Mutating a minibinder against an Aspergillus fungal N-terminal domain-containing protein

Target sequence: MSGIEIVGVVAAALQIAELGSRVSVKLCTLCHRTRHADTILSGLSKEVALTCNVMRQLGASLKEDKDAHLYSAEACSTAETVLDECQKVFDEINKIIDVSTRSTFRRVALVLAEARRDSSLTVLRSNLEKMKSTMLLMLNVIIYAGQLRK

Starting binder: GKKEKKEKREKAIKLKKQNEKIVERLESQLEELRKLSSSGGSDVIKENMKAIEDLLPLVKNRIKMLDKAIKELS

The site on this Aspergillus protein was largely helical, with nonpolar residues such as L14, V25 and C28 interspersed with polar ones such as E18, S21 and S24. The binder lay against it with two helices. All structures and binding effects here were computed, and no binder was made or tested. Each candidate was built from and compared with the template, the best design up to that point.

Candidate 1 changed R to D at position 25, L to P at 26 and M to F at 65, for a large predicted loss. Binder R25 had formed a salt bridge with target E18, which binder L26 also touched. Aspartate may have repelled E18, and proline tends to break helices. The variant could not be placed reliably on the target, so these explanations, as for all such variants, were inferred from the old contacts.

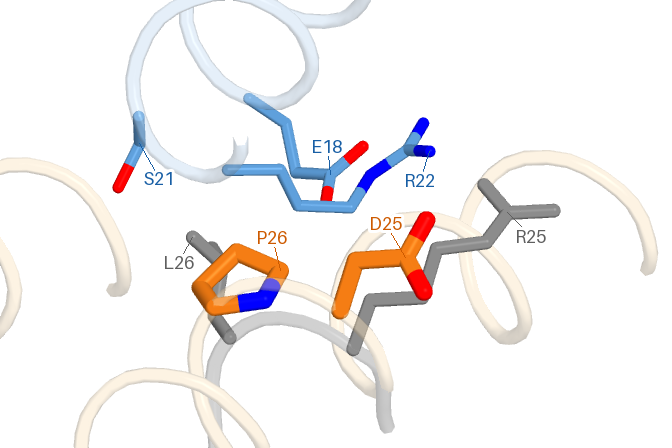
R25D and L26P overlaid on the template's pose near target E18, S21 and R22, with old side chains gray, new ones orange and target residues blue. The close-ups each come from a single predicted structure, whose polar contacts are dashed; the text follows the consensus of the predictions, so the two can differ.

Candidate 2, with R to E at position 25, I to R at 45 and L to I at 55, strongly underperformed in silico and had no dependable placement. An acid replaced the salt-bridge partner of target E18, and a charge replaced the hydrocarbon against target C28. Isoleucine, branched nearer the backbone, may also have fitted target A17 and E18 less well than leucine.

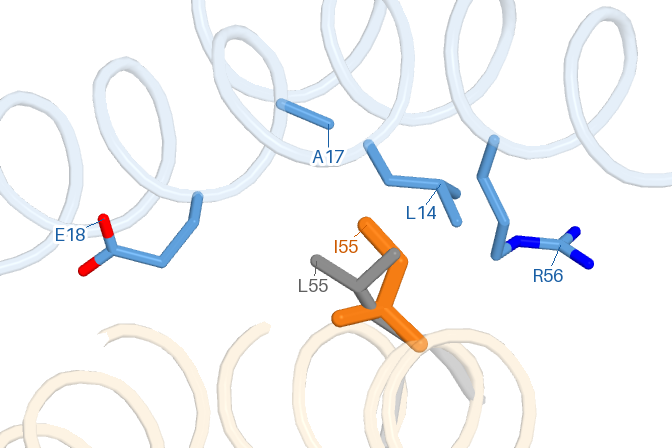
L55I overlaid on the template's pose near target L14, A17, E18 and R56.

Candidate 3 paired S to D at position 39 with D to V at 54, and predicted affinity was much lower. Binder S39 had hydrogen-bonded to target H32, and binder D54 had rested against target R56. Losing the serine hydroxyl or a polar neighbor for the arginine could have mattered, but the binding geometry became uncertain.

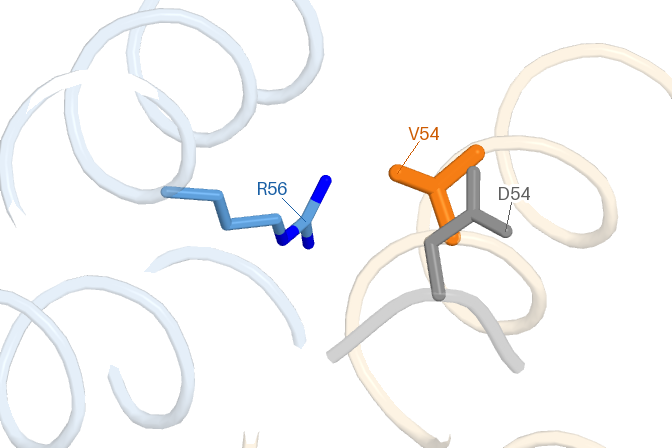
D54V beside target R56.

In candidate 4, E to D at position 32, L to F at 36 and N to Y at 48 were computed to be highly unfavorable. No clear binding mode emerged. Binder E32 had been peripheral, but L36 had lain against target T29 and H32, and binder N48 had hydrogen-bonded to target S24. Aromatic rings may have been too bulky there.

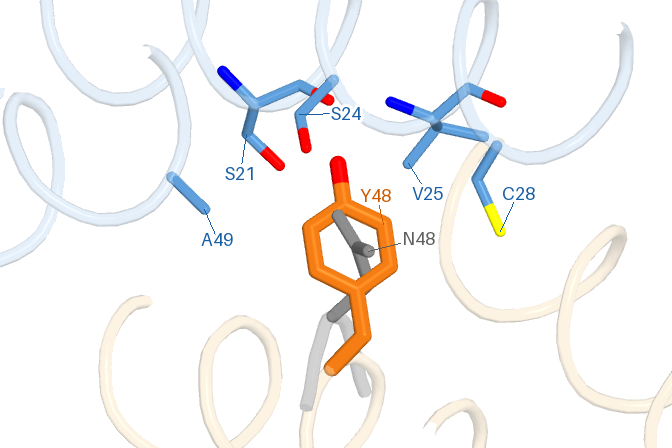
N48Y overlaid on the template's pose near target S21, S24, V25, C28 and A49.

Candidate 5 changed I to R at position 22, L to Q at 58 and R to Y at 62. It was predicted to destabilize the complex severely, leaving its arrangement unresolved. Polar groups replaced hydrocarbon that had met target Q15 and E18 (position 22) and target L14, R56 and A60 (position 58). Tyrosine also could not reproduce binder R62's salt bridge with target E64.

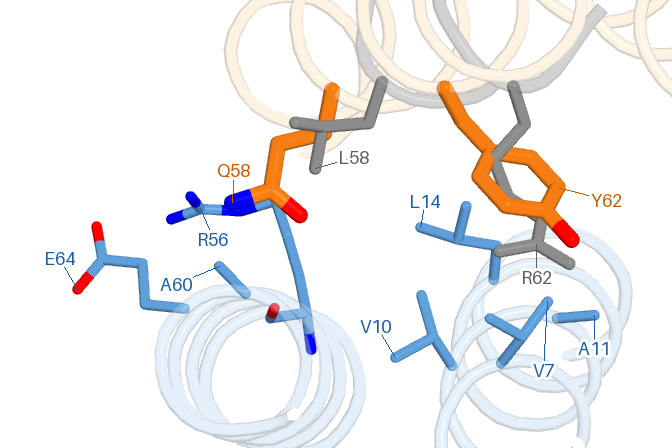
R62Y and L58Q with target V7, V10, A11, L14, R56, A60 and E64.

Candidate 6 combined I to L at position 45 with M to T at 65 and showed a large predicted loss. Leucine only grazed target C28, where isoleucine had sat firmly, and binder R25 and L58 lost contact with target R22 and L14, respectively. Neither residue at 65 engaged the target consistently. Shape at 45 probably mattered, though an indirect effect of threonine remained possible.

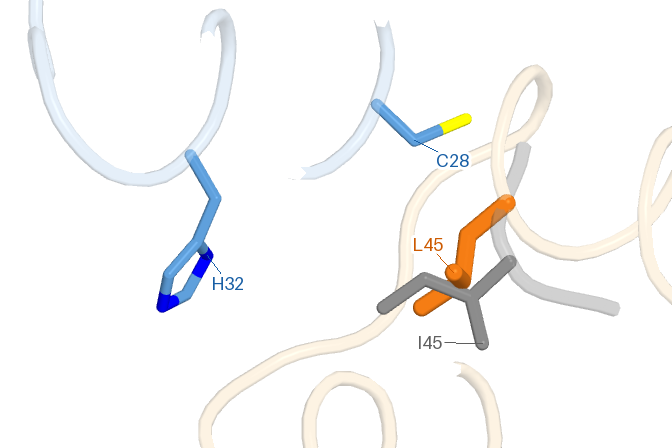
I45L with target C28 and H32.

Candidate 7, L to A at position 33 and I to V at 45, fell far below the template in silico. Both mutations shortened side chains that had covered target V25 and C28, respectively. Reduced nonpolar burial could explain why the binder found no definite position.

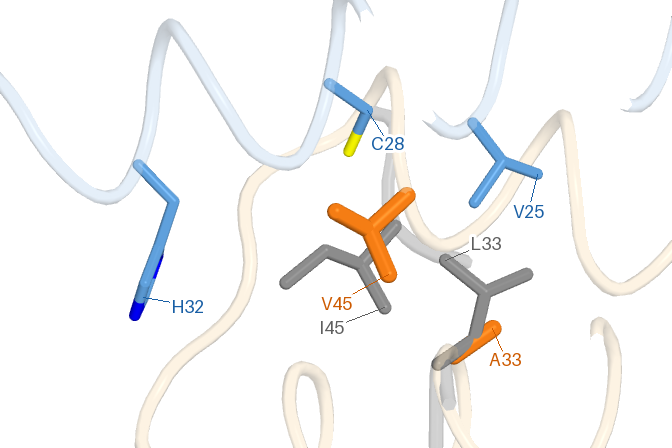
L33A and I45V overlaid on the template's pose near target V25, C28 and H32.

For candidate 8, with V to I at position 44, L to I at 55 and R to E at 62, predicted affinity dropped sharply. The isoleucines reshaped contacts with target C28, A17 and E18. Glutamate at 62 would have faced target E64 with a like charge, a plausible cause, though the complex was too uncertain to confirm it.

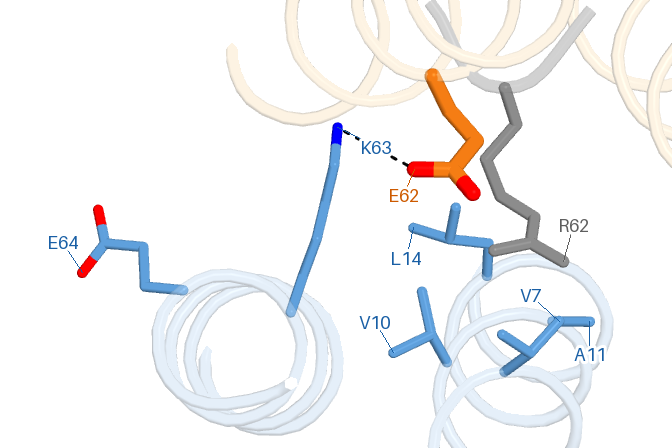
R62E with target V7, V10, A11, L14, K63 and E64.

Candidate 9 changed I to T at position 22, D to N at 54 and L to V at 58. The set was computed to be very unfavorable, without a trustworthy placement. Threonine and valine offered less hydrocarbon to target Q15 and E18 and to target L14, R56 and A60, respectively. Asparagine kept aspartate's shape beside target R56 but dropped its charge.

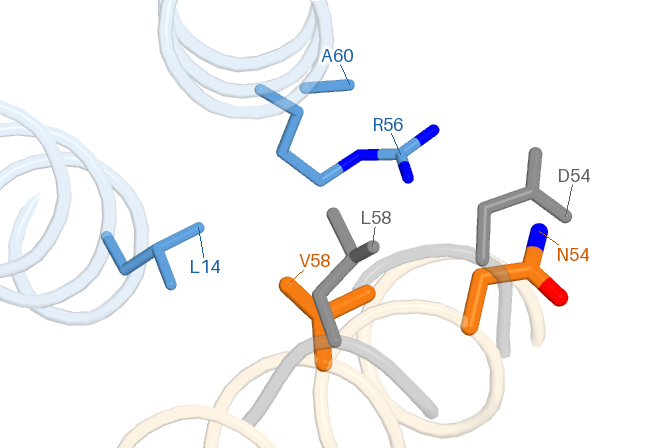
L58V and D54N with target L14, R56 and A60.

With L to F at position 36, I to E at 45 and L to I at 55, candidate 10 underperformed badly in silico and did not settle on the site. Burying glutamate against target C28 would probably have been costly, and the other mutations altered the shapes offered to target T29, H32, A17 and E18.

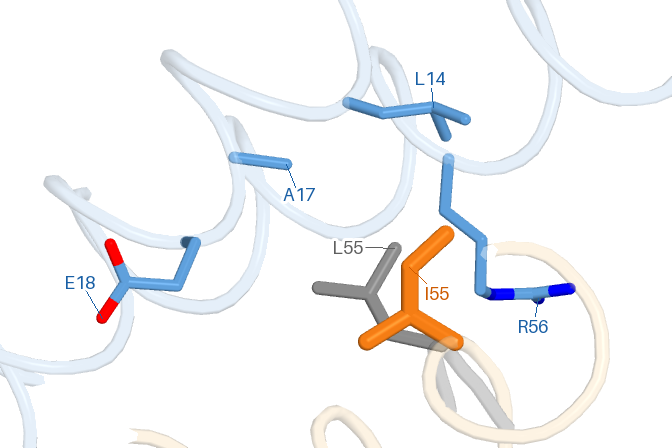
L55I overlaid on the template's pose beside target L14, A17, E18 and R56.

Candidate 11, R to M at position 25 and I to V at 45, brought a steep predicted loss and an ill-defined complex. Methionine removed a like charge near target R22, but also the salt bridge with target E18. Valine again offered less surface to target C28, so either mutation could have been responsible.

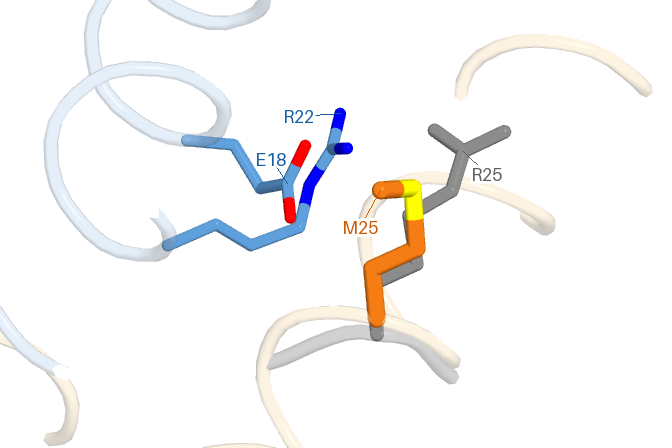
R25M overlaid on the template's pose near target E18 and R22.

Candidate 12 changed L to F at position 26, I to V at 52 and D to A at 54, and was predicted to destabilize the complex greatly. Its placement was unreliable. Binder I52 had only brushed target S21 and V25, so crowding at target E18 or lost contact with target R56 seemed likelier causes.

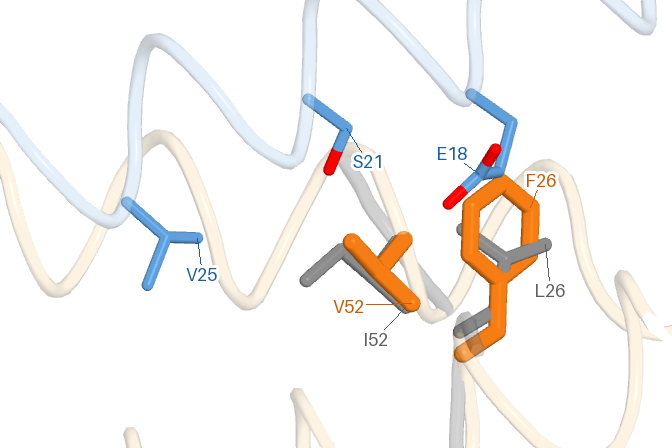
L26F and I52V overlaid on the template's pose near target E18, S21 and V25.

In candidate 13, Q to V at position 29 and G to T at 40 gave much lower predicted affinity and no convincing binding mode. Binder Q29 had hydrogen-bonded to target E18 and S21, which valine's side chain could not do. Threonine may also have strained the binder loop near target H32.

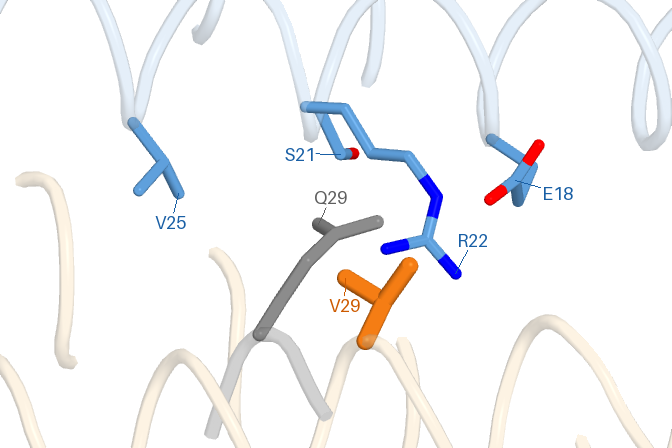
Q29V with target E18, S21, R22 and V25.

Candidate 14, with E to F at position 47 and K to E at 71, outperformed the template in silico and replaced it. Glutamate at 47 had made no lasting contact, whereas phenylalanine lay against target K46, A49 and L50. Binder D43 gained a salt bridge with target K46 and binder N48 a hydrogen bond to target S45, while binder R25 stopped leaning on target R22. Position 71 stayed off the interface, making the ring's added nonpolar contact the likelier, though not isolated, cause.

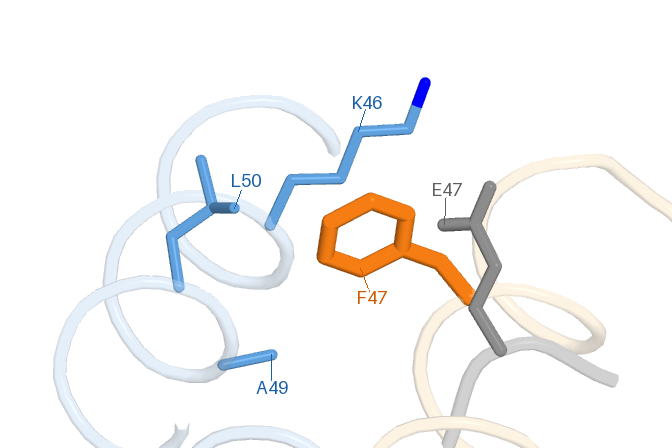
E47F with target K46, A49 and L50.

Candidate 15 changed K to N at position 8 and L to Y at 15, a predicted gain that made it the template. Leucine had only skimmed target V7 and A11, while tyrosine settled against both and target G8, whose lack of a side chain probably left room for a ring. Binder N8 came lightly against target I4, and binder K11 gained contact with it too.

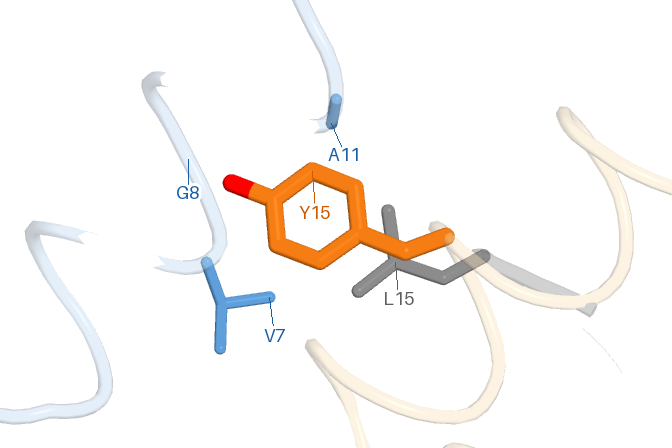
L15Y with target V7, G8 and A11.

Candidate 16, Q to L at position 29 and N to H at 48, was computed to be strongly unfavorable. Leucine kept contact with target S21, R22 and V25 but lost the hydrogen bonds to E18 and S21. Histidine reached target C28 and still bonded to S45, but no longer to S24. Binder S39, D43 and V44 also lost interactions with target H32, K46 and S42, respectively. Nonpolar contact apparently could not compensate for the polar network.

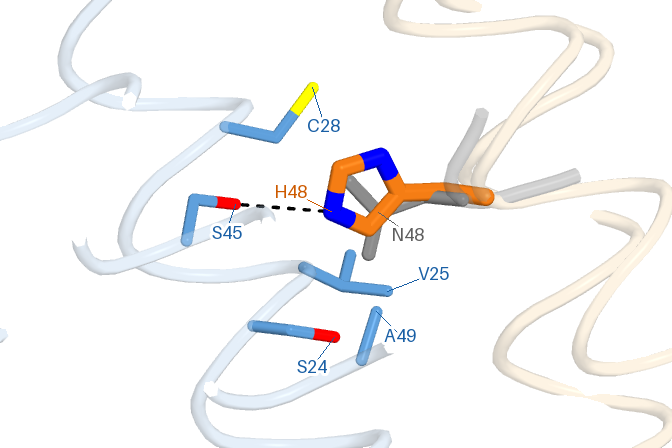
N48H with target S24, V25, C28, S45 and A49.

Candidate 17 changed Y to F at position 15 and L to Y at 26. Predicted affinity was far lower, and the binder's location became doubtful. Phenylalanine kept the ring that had met target V7, G8 and A11 but lacked its hydroxyl. As in candidate 12, an aromatic at 26 may have crowded target E18.

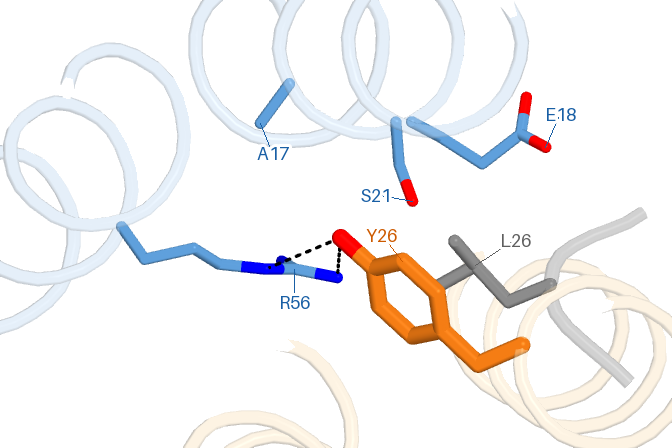
L26Y with target A17, E18, S21 and R56.

Candidate 18, with V to L at position 44, D to N at 54 and A to L at 69, was predicted to stabilize the complex and became the template. Leucine at 44 kept valine's contacts with target C28, S42 and K46 and extended to C31 and S45, plausibly filling the space better. Binder N54 stayed against target R56, suggesting that the negative charge was dispensable. Binder L69 grazed target I4 and V7, and binder M65 reached target E64, although binder D43 lost its salt bridge with target K46.

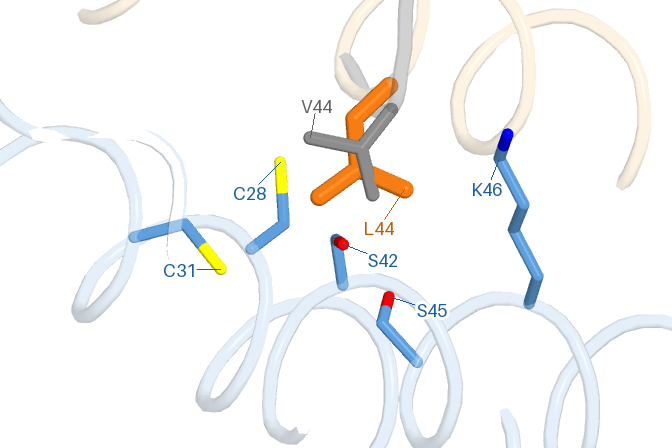
V44L with target C28, C31, S42, S45 and K46.

Candidate 19 paired Q to M at position 29 with L to S at 33, for a large predicted loss. Methionine touched target E18, S21 and R22 without glutamine's hydrogen bonds, and serine scarcely reached target V25, which both original residues had covered. Binder I22, L36 and S39 also lost interactions with target L14, T29 and H32, respectively, suggesting wider loosening.

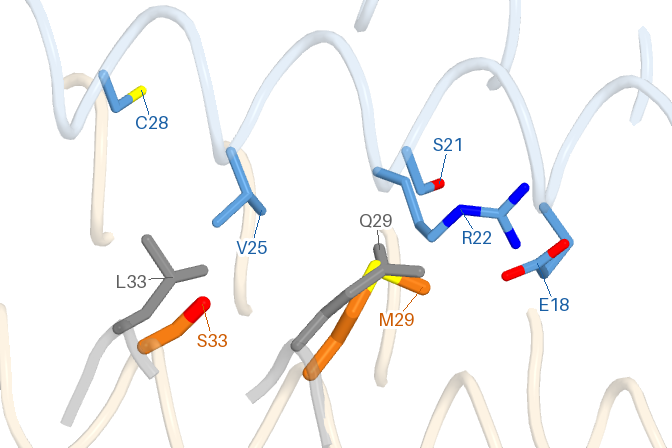
Q29M and L33S with target E18, S21, R22, V25 and C28.

Candidate 18 was the best overall, carrying the mutations of candidates 14, 15 and 18. It far outperformed the starting binder in silico and had a confidently modelled interface.

Final binder: GKKEKKENREKAIKYKKQNEKIVERLESQLEELRKLSSSGGSDLIKFNMKAIENLLPLVKNRIKMLDKLIEELS

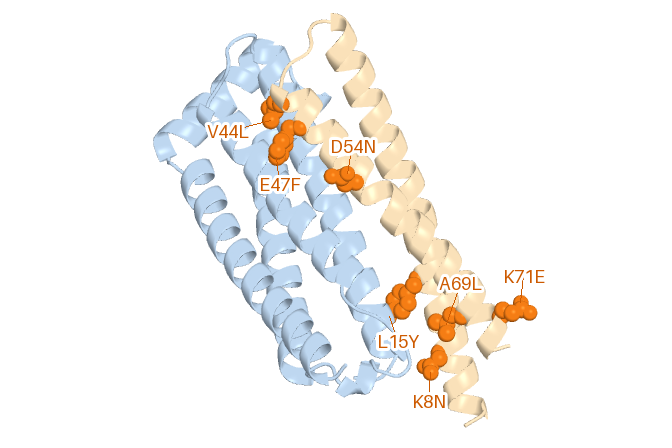
The final complex, with the target pale blue, the binder pale orange and side chains that differ from the start as orange spheres.

Because mutations always came in groups, preferences at individual positions remained inferences. The predictions favored keeping the binder's polar anchors: Q29 for target E18 and S21, R25 for target E18, N48 for target S24 and S45, S39 for target H32, and R62 for target E64. Around these they favored the original aliphatic shapes of binder I22, L26, L33, L36, I45, L55 and L58, spanning the target from L14 to H32 and across to R56 and A60. Neutral asparagine sufficed at 54.

Predicted gains accompanied larger side chains where contact had been absent or incomplete: phenylalanine at 47 over target K46, A49 and L50, tyrosine at 15 over target V7, G8 and A11, and leucine at 44 between target C28, C31 and S45. The predictions disfavored designs with acids facing target E18 or E64, nonpolar residues at 29, aromatics at 26, 36 or 48, smaller residues at 22, 33 or 58, isoleucine at 55, or any of the replacements tried for binder I45.